# A nanobody against a DUF7417 domain-containing protein

The surface covered by this nanobody was mostly helical, with a short stretch of loop, and mixed hydrophobic side chains with charged and polar ones. It belonged to the target, a DUF7417 domain-containing protein from the DPANN group.

Target sequence: MKVRAMKFYKELNLYLATAYAEGFCEGESGTEEEQICAWQWLIDTGTCWQLQGFFGRTAQSLIEQEICGKAKKGFPRK

Starting nanobody: EVQLVESGGGVVQPGGSLRLSCVASRIPVSRNIMAWYRQTPGNQRDWLATIFMDGSTDYADSVKGRFTVSRDNAKNTVYLQMNSLRPEDTALYYCRDILRNYWGQGTLVTVSS

Structure prediction before any mutation:
Amino acid sequence: MKVRAMKFYKELNLYLATAYAEGFCEGESGTEEEQICAWQWLIDTGTCWQLQGFFGRTAQSLIEQEICGKAKKGFPRK
Amino acid sequence: EVQLVESGGGVVQPGGSLRLSCVASRIPVSRNIMAWYRQTPGNQRDWLATIFMDGSTDYADSVKGRFTVSRDNAKNTVYLQMNSLRPEDTALYYCRDILRNYWGQGTLVTVSS
């Protein structure tokens, strides 16, 4: 669960996190670590629950499998 | 290195059925989140279906009730059963390992009216 400390995590925004999670555009070459990082960002911001069902269901599975953590207060930094 | 190889695409009449296969190497499909997508020219890839590590599934509304994702862990293969095919299902179909972000080369499905 160290993805929140990555420089990549601090660089994420809605567009990049979505692109990586879906594997489009900038996300086409995303590594596993970058993928987990993007999913953690979507969870931390609550954005995964506001997008189409793919995002919410996948995020829930990642939390249940302990690949990602539940949303954590203070992340991402405002 | 991980490879995903799709097969089973072809030409089918409207109302017909096809079963696509995605054979994975070097990763167990049962320990990964596997998904099917499709793409038409000029458009981004559209998510269709996911099979999760516990075997549960989820579907896009556009294919729910017509498509079924499944897997055979012994063959390390993910399937997409496509029924009641329509001309708008014509596309290049991809499988993807969600977290490792590997894609297959795609298999073409043409539904000709």

All structures and binding effects described here were computed, and none was measured. Residues are numbered sequentially along each chain, without an antibody numbering scheme. Each trial made one change to the reference, the best design up to that point, and was compared with it.

## The CDRs against the target's helices

The first trial put tyrosine in place of Phe52, a CDR2 residue that lay against the target's Arg57, Thr58 and Ser61. The result was a poorer predicted binder. Tyrosine kept the contacts with Arg57 and Thr58 but lost Ser61, suggesting that the added hydroxyl disturbed the ring's fit.

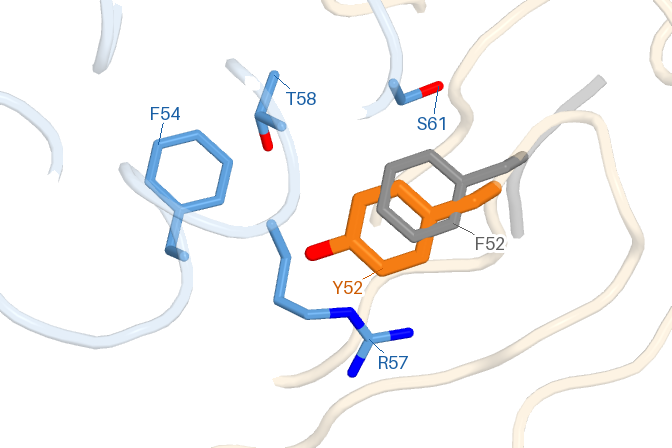
Tyrosine (orange, new) in place of Phe52 (gray, old), with the target's Phe54, Arg57, Thr58 and Ser61 in blue. Here and below, any dashes link polar atoms that lie close in one sampled model; some don't hold up in repeat predictions, and the text doesn't count them.

In CDR1, histidine was tried in place of Ile33, which touched the target's Leu62. This made a far poorer predicted binder, and the starting design remained the reference. The complex could not be modelled with confidence, leaving no contacts to explain the drop.

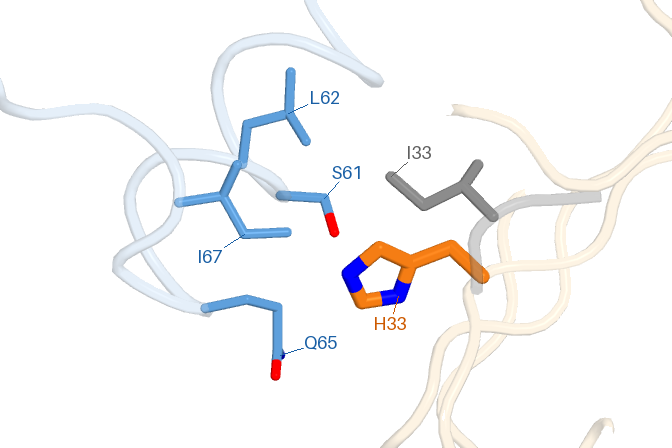
Histidine in place of Ile33, near the target's Ser61, Leu62, Gln65 and Ile67.

Next came leucine in place of Arg96. This CDR3 arginine hydrogen-bonded to the backbone of the target's Ala21 and Glu22 and rested against Glu22. The variant was a far poorer predicted binder, with no reliable placement on the target. Leucine's side chain cannot donate hydrogen bonds, which probably cost the loop an anchor.

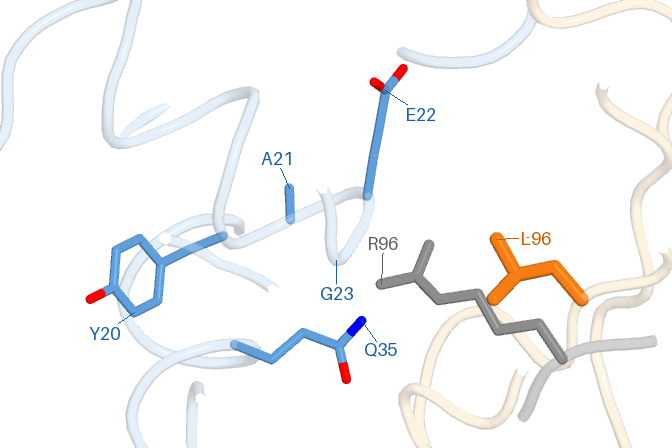
Leucine in place of Arg96, near the target's Ala21, Glu22 and Gly23.

## The CDR2 turn and the CDR3 loop

Proline was put in place of Met53, a CDR2 residue in contact with the target's Gln65. This design was a better predicted binder and became the reference. Proline only grazed the target's Ser61 and Gln65, but the binder's neighbouring Asp54 gained a salt bridge to the target's Arg57, while also nearing the like charge of Glu64. In CDR3, Arg100 settled against the target's Glu32. Proline restricts the backbone, so the benefit may have come from shaping the turn.

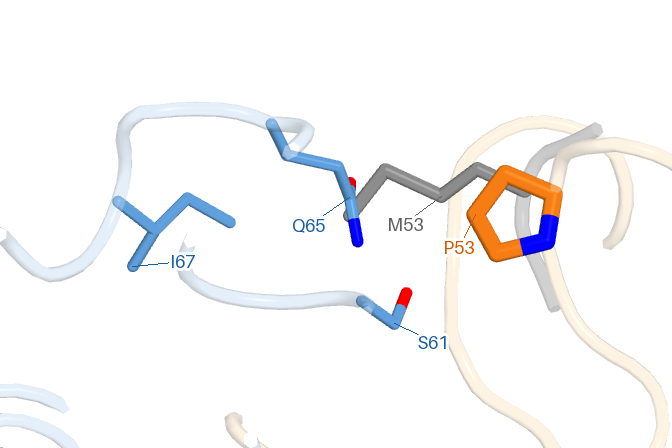
Proline in place of Met53, near the target's Ser61, Gln65 and Ile67.

Leu99 of CDR3 met the target's hydrophobic Leu62 and Ile67. With phenylalanine in place of Leu99, the nanobody was a far poorer predicted binder. No trustworthy arrangement of the complex emerged; the rigid ring may have been too bulky for the site.

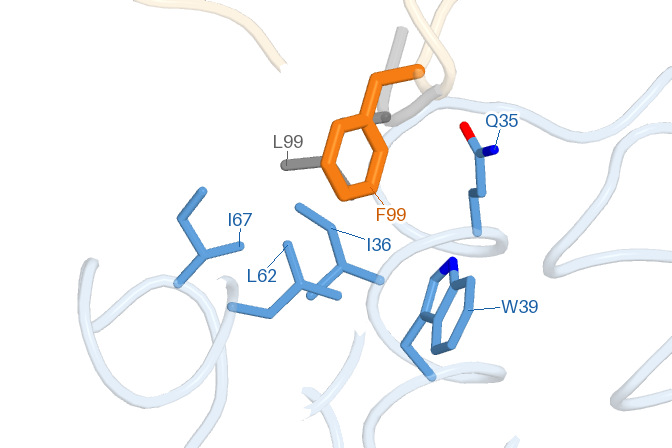
Phenylalanine in place of Leu99, near the target's Ile36, Trp39, Leu62 and Ile67.

Another CDR3 trial put aspartate in place of Asn101, which hydrogen-bonded to the backbone of the target's Gly27, Glu28 and Gly30 and touched Gln35. A far poorer predicted binder resulted, and its position on the target was uncertain. Aspartate has nearly the same shape as asparagine, but it lacks the amide donor and brings negative charge to an acidic region. Either could have been responsible.

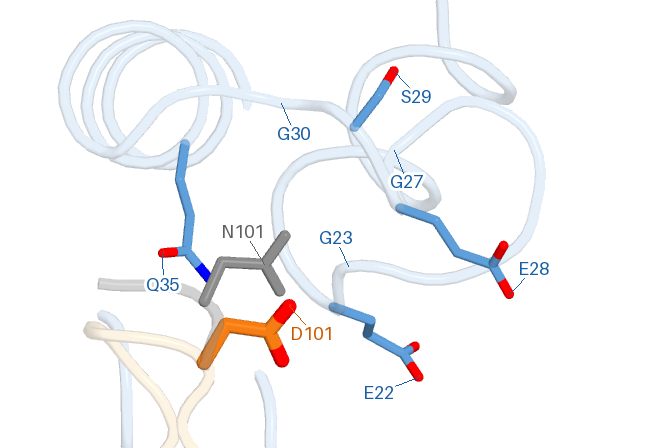
Aspartate in place of Asn101, near the target's Gly27, Glu28, Gly30 and Gln35.

Isoleucine was then tried in place of Leu99, the binder's contact with the target's Leu62 and Ile67. It gave a better predicted binder and was carried forward alongside Pro53. Isoleucine kept Leu62 and traded Ile67 for the target's Glu32 and Ile36, while the binder's Arg100 lost its salt bridge to Glu32. Branching closer to the backbone probably fitted the same hydrophobic bulk more snugly between the helices.

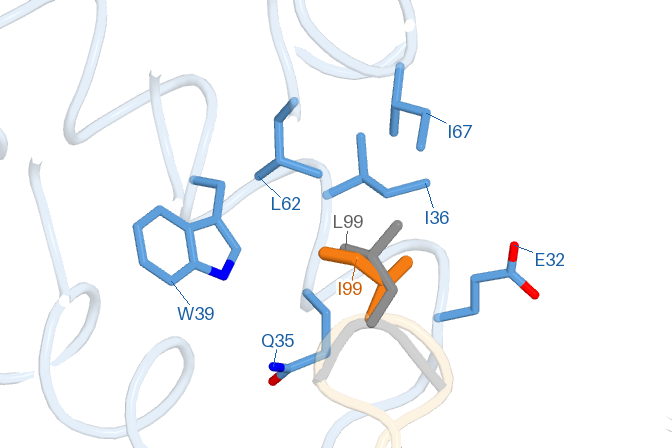
Isoleucine in place of Leu99, near the target's Glu32, Ile36, Leu62 and Ile67.

The following change was asparagine in place of Ile99, removing the side chain that touched the target's Glu32, Ile36 and Leu62. The design was a far poorer predicted binder. Asparagine hydrogen-bonded to the target's Gln65 and the binder's Arg100 regained its salt bridge, but Asp58 and Asn101 lost their respective contacts with the target's Arg57 and Glu28. The new polar interactions apparently could not repay the lost hydrophobic packing.

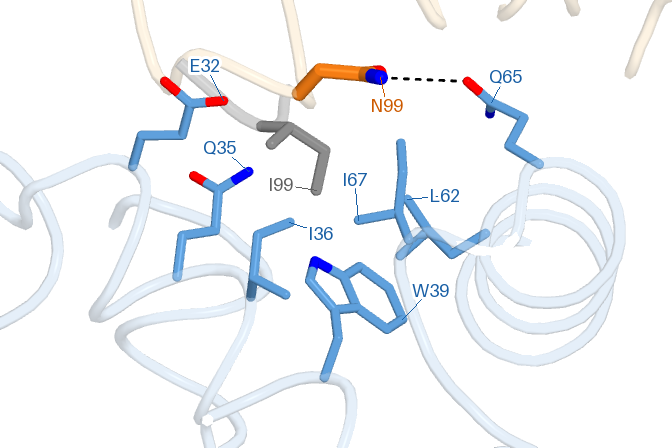
Asparagine in place of Ile99, near the target's Glu32, Ile36, Leu62 and Gln65.

## Around the target's Arg57 and Glu32

Back in CDR2, methionine was put in place of Phe52, whose ring covered the target's Arg57, Thr58 and Ser61. This was a poorer predicted binder than the reference. Methionine reached Arg57 and Ser61 but missed Thr58. As with tyrosine, part of the patch went uncovered, so phenylalanine's exact shape seemed to matter.

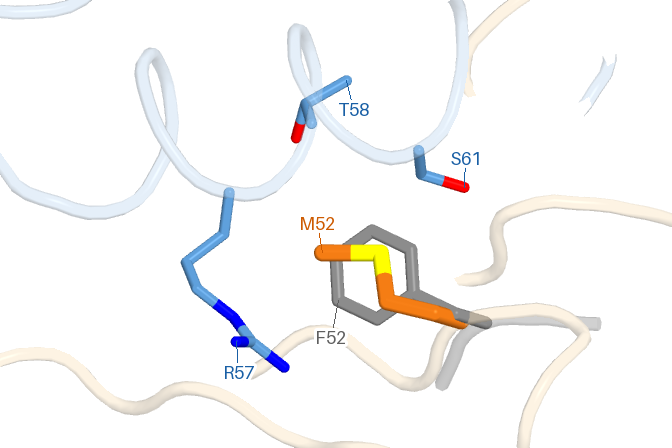
Methionine in place of Phe52, near the target's Arg57, Thr58 and Ser61.

Asp58, also in CDR2, leaned on the target's Arg57. Tyrosine in place of Asp58 produced a far poorer predicted binder. The ring touched the target's Gly53 and Phe54 as well as Arg57, so the contacts alone did not explain the loss. Removing a negative charge beside the arginine may have contributed.

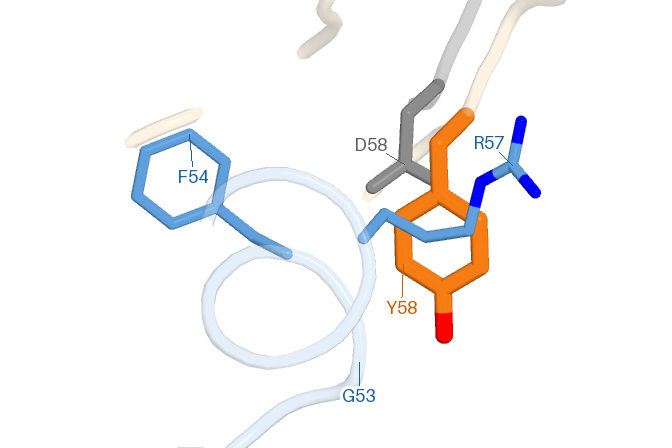
Tyrosine in place of Asp58, near the target's Gly53, Phe54 and Arg57.

The next trial placed threonine in place of Arg100, a CDR3 residue that in this reference only brushed the target's Glu32. The variant was neither a better nor a poorer predicted binder to any clear degree, and arginine stayed. Threonine made faint contact with the target's Gly30 and Glu32, suggesting that little depended on this side chain.

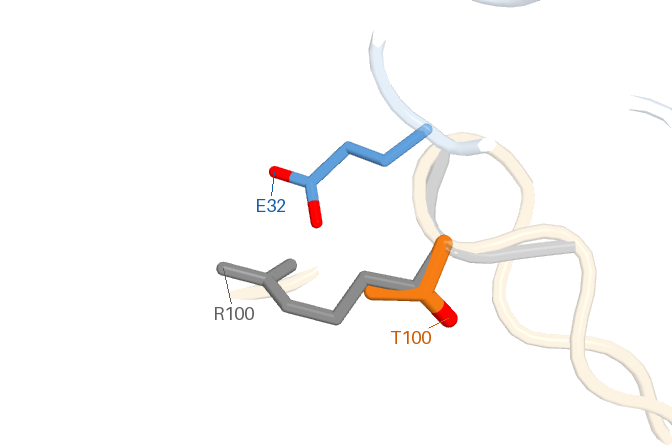
Threonine in place of Arg100, near the target's Glu32.

Aspartate was tried in place of Ser56, a CDR2 residue hydrogen-bonded to the target's Arg57. It gave a comparable predicted binder and was not kept. Aspartate lay against Arg57 and formed a salt bridge with it, while the binder's framework residues Tyr37 and Arg45 lost contact with the target's Phe24. The gain and losses may have cancelled, or the salt bridge may have been worth little more than the hydrogen bond.

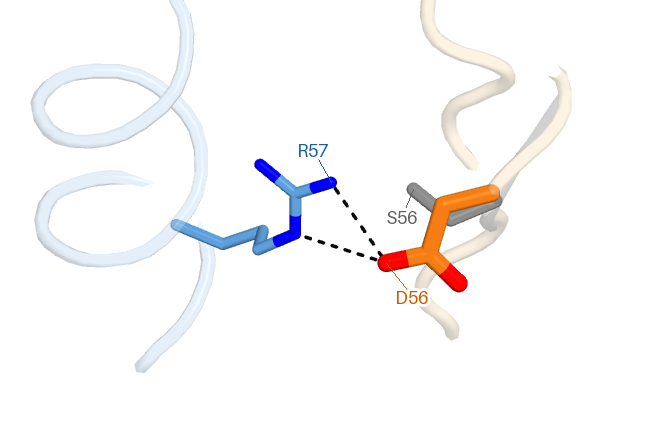
Aspartate in place of Ser56, near the target's Arg57.

In CDR3, arginine went in place of Ile99, which sat against the target's Glu32, Ile36 and Leu62. The outcome was a far poorer predicted binder. Arginine formed a salt bridge with Glu32 and touched the target's Ile67, but left Ile36 and Leu62. Among other shifts, the binder's Arg96 lost its hydrogen bond to the target's Ala21. Charge pairing seemed a poor substitute for a compact hydrophobic fit here.

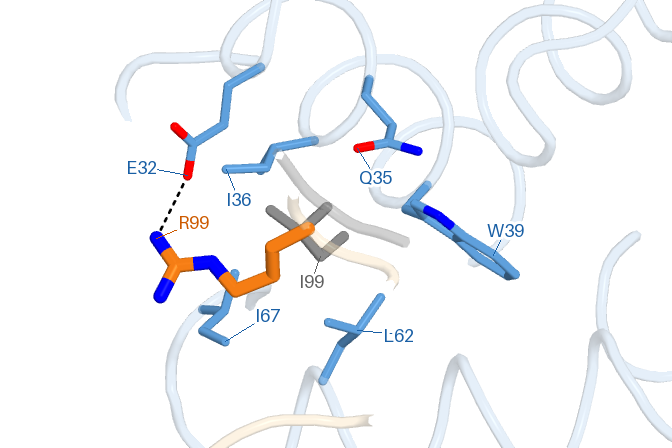
Arginine in place of Ile99, near the target's Glu32, Ile36, Leu62 and Ile67.

## From the target's Ser61 to its Ala21–Gly30 segment

Histidine in place of Ile33, the CDR1 contact with the target's Leu62, was tried again, now with Pro53 and Ile99 present. This time the design was a better predicted binder, and it became the reference. Histidine kept the Leu62 contact and added a hydrogen bond to the target's Ser61, although the binder's Ile99 lost touch with Glu32. The two earlier changes may have made room for the ring, but no trial separated their roles.

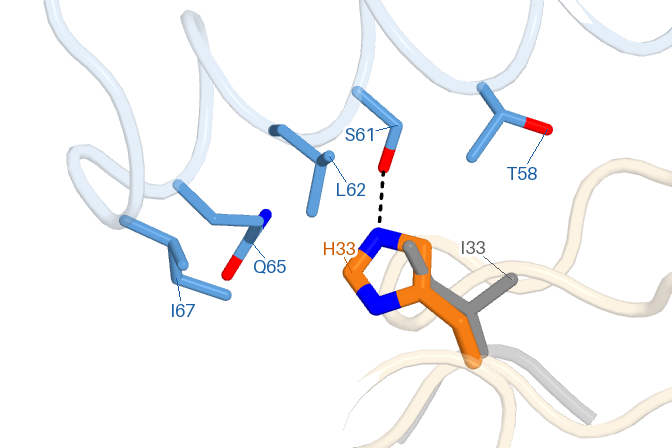
Histidine in place of Ile33, near the target's Thr58, Ser61 and Leu62.

Leucine in place of Arg96 was also repeated, again removing the CDR3 side chain that bonded to the backbone of the target's Ala21 and Glu22. It was once more a far poorer predicted binder. Leucine made no lasting contact, and the binder's His33, Gln44 and Asn101 lost their respective contacts with the target's Leu62, Phe24 and Gly30. The arginine appeared to steady much of the interface.

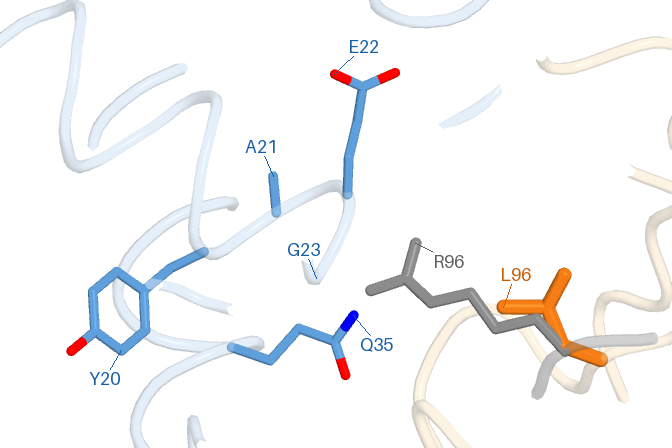
Leucine in place of Arg96, near the target's Tyr20, Ala21 and Glu22.

Thr50 of CDR2 lay just within reach of the target's Phe54. Valine in place of Thr50 made a poorer predicted binder. Valine had no consistent contact with the target, and the binder's Asp58 came away from the target's Arg57. Since the two side chains are similar in shape, threonine's hydroxyl may have helped to position CDR2.

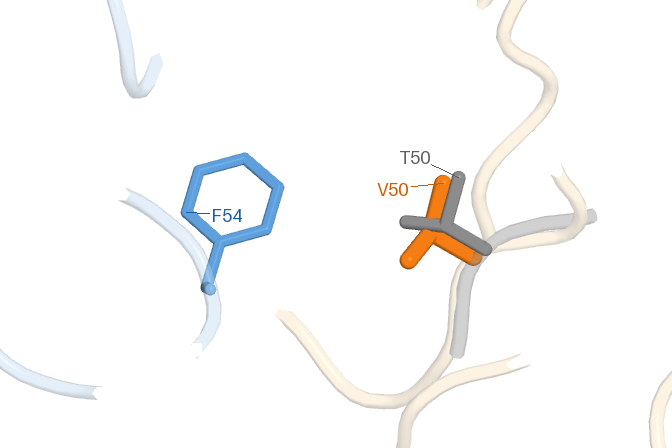
Valine in place of Thr50, near the target's Phe54.

Asparagine was put in place of Arg96, the CDR3 partner of the target's Ala21 and Glu22 backbone. The nanobody became a far poorer predicted binder. Asparagine found no stable partner on the target. The binder's residues 98 to 100 gained contacts, but His33, Gln44 and Asn101 lost some. Together with the leucine results, this suggested that the position needed arginine's reach and perhaps its charge, beyond the ability to donate hydrogen bonds.

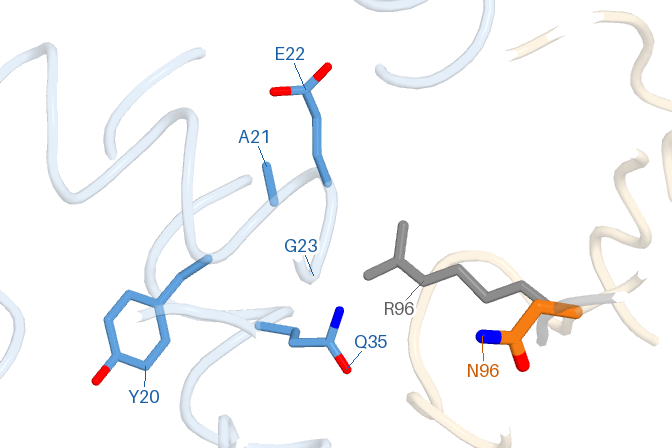
Asparagine in place of Arg96, near the target's Ala21, Glu22 and Gln35.

In the current reference, Arg100 of CDR3 touched the target's Glu32 and again formed a salt bridge with it. Glycine in place of Arg100 yielded an essentially equivalent predicted binder and was not adopted. Glycine scarcely reached Glu32, while the binder's Ile99 regained contact with it. As the threonine trial had suggested, the arginine seemed dispensable.

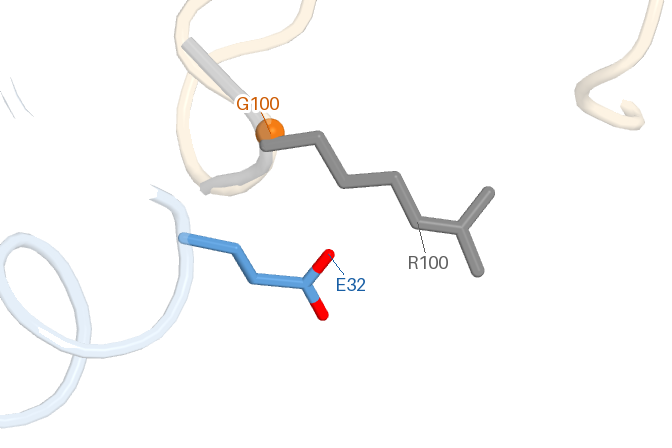
Glycine in place of Arg100, near the target's Glu32.

Aspartate in place of Asn101 was revisited, with the CDR3 asparagine still bonded to the backbone of the target's Gly27, Glu28 and Gly30 and touching Gln35. Again the result was a far poorer predicted binder, for which no dependable complex was modelled. The need for a neutral amide apparently persisted through the changes made elsewhere.

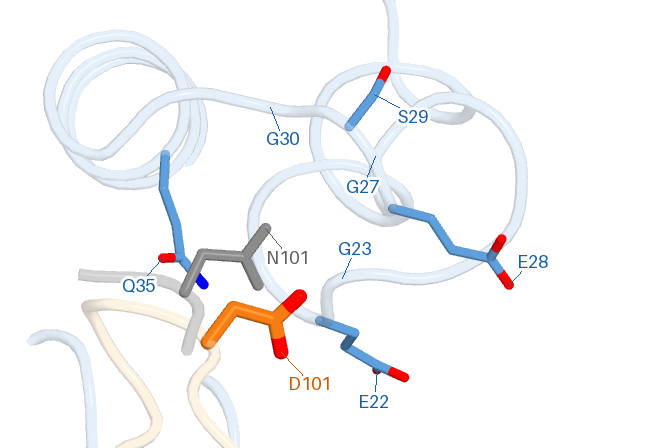
Aspartate in place of Asn101, near the target's Glu22, Gly27, Glu28, Gly30 and Gln35.

## What this target wants from a binder

The best design carried His33, Pro53 and Ile99. It was a far better predicted binder than the starting nanobody, and its interface was modelled with confidence.

Final nanobody: EVQLVESGGGVVQPGGSLRLSCVASRIPVSRNHMAWYRQTPGNQRDWLATIFPDGSTDYADSVKGRFTVSRDNAKNTVYLQMNSLRPEDTALYYCRDIIRNYWGQGTLVTVSS

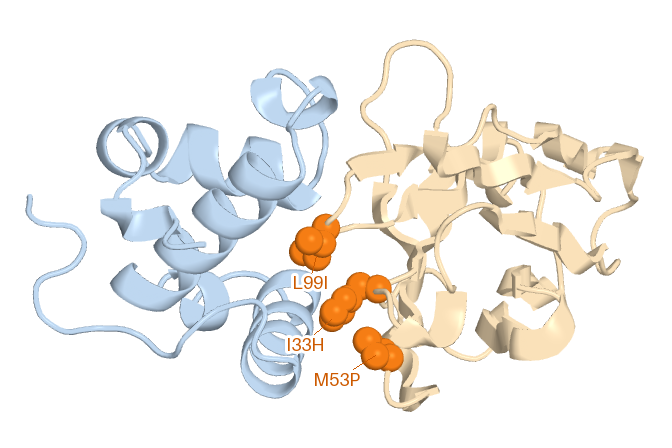
The final complex, with the target in pale blue, the binder in pale orange and the side chains that differ from the start as orange spheres.

The predictions favored hydrogen bonds to the target's backbone, from the binder's Arg96 to Ala21 and Glu22, and from its Asn101 to Gly27, Glu28 and Gly30. They also favored closely fitted hydrophobic side chains: isoleucine at binder position 99 against the target's Ile36 and Leu62, and phenylalanine at 52 across the target's Arg57, Thr58 and Ser61. The binder's Trp47 and Ile98 covered the target's Phe54 but were never varied.

In CDR2, the predictions preferred proline at 53, threonine at 50 and aspartate at 58. Histidine at 33, bonded to the target's Ser61, was favored only once Pro53 and Ile99 were present. Binder positions 56 and 100 tolerated the changes tried, and salt bridges there brought no clear predicted gain.

The changes to avoid, by these predictions, were shorter neutral side chains at binder position 96, negative charge at 101, aromatic, polar or charged side chains at 99, and tyrosine at 58.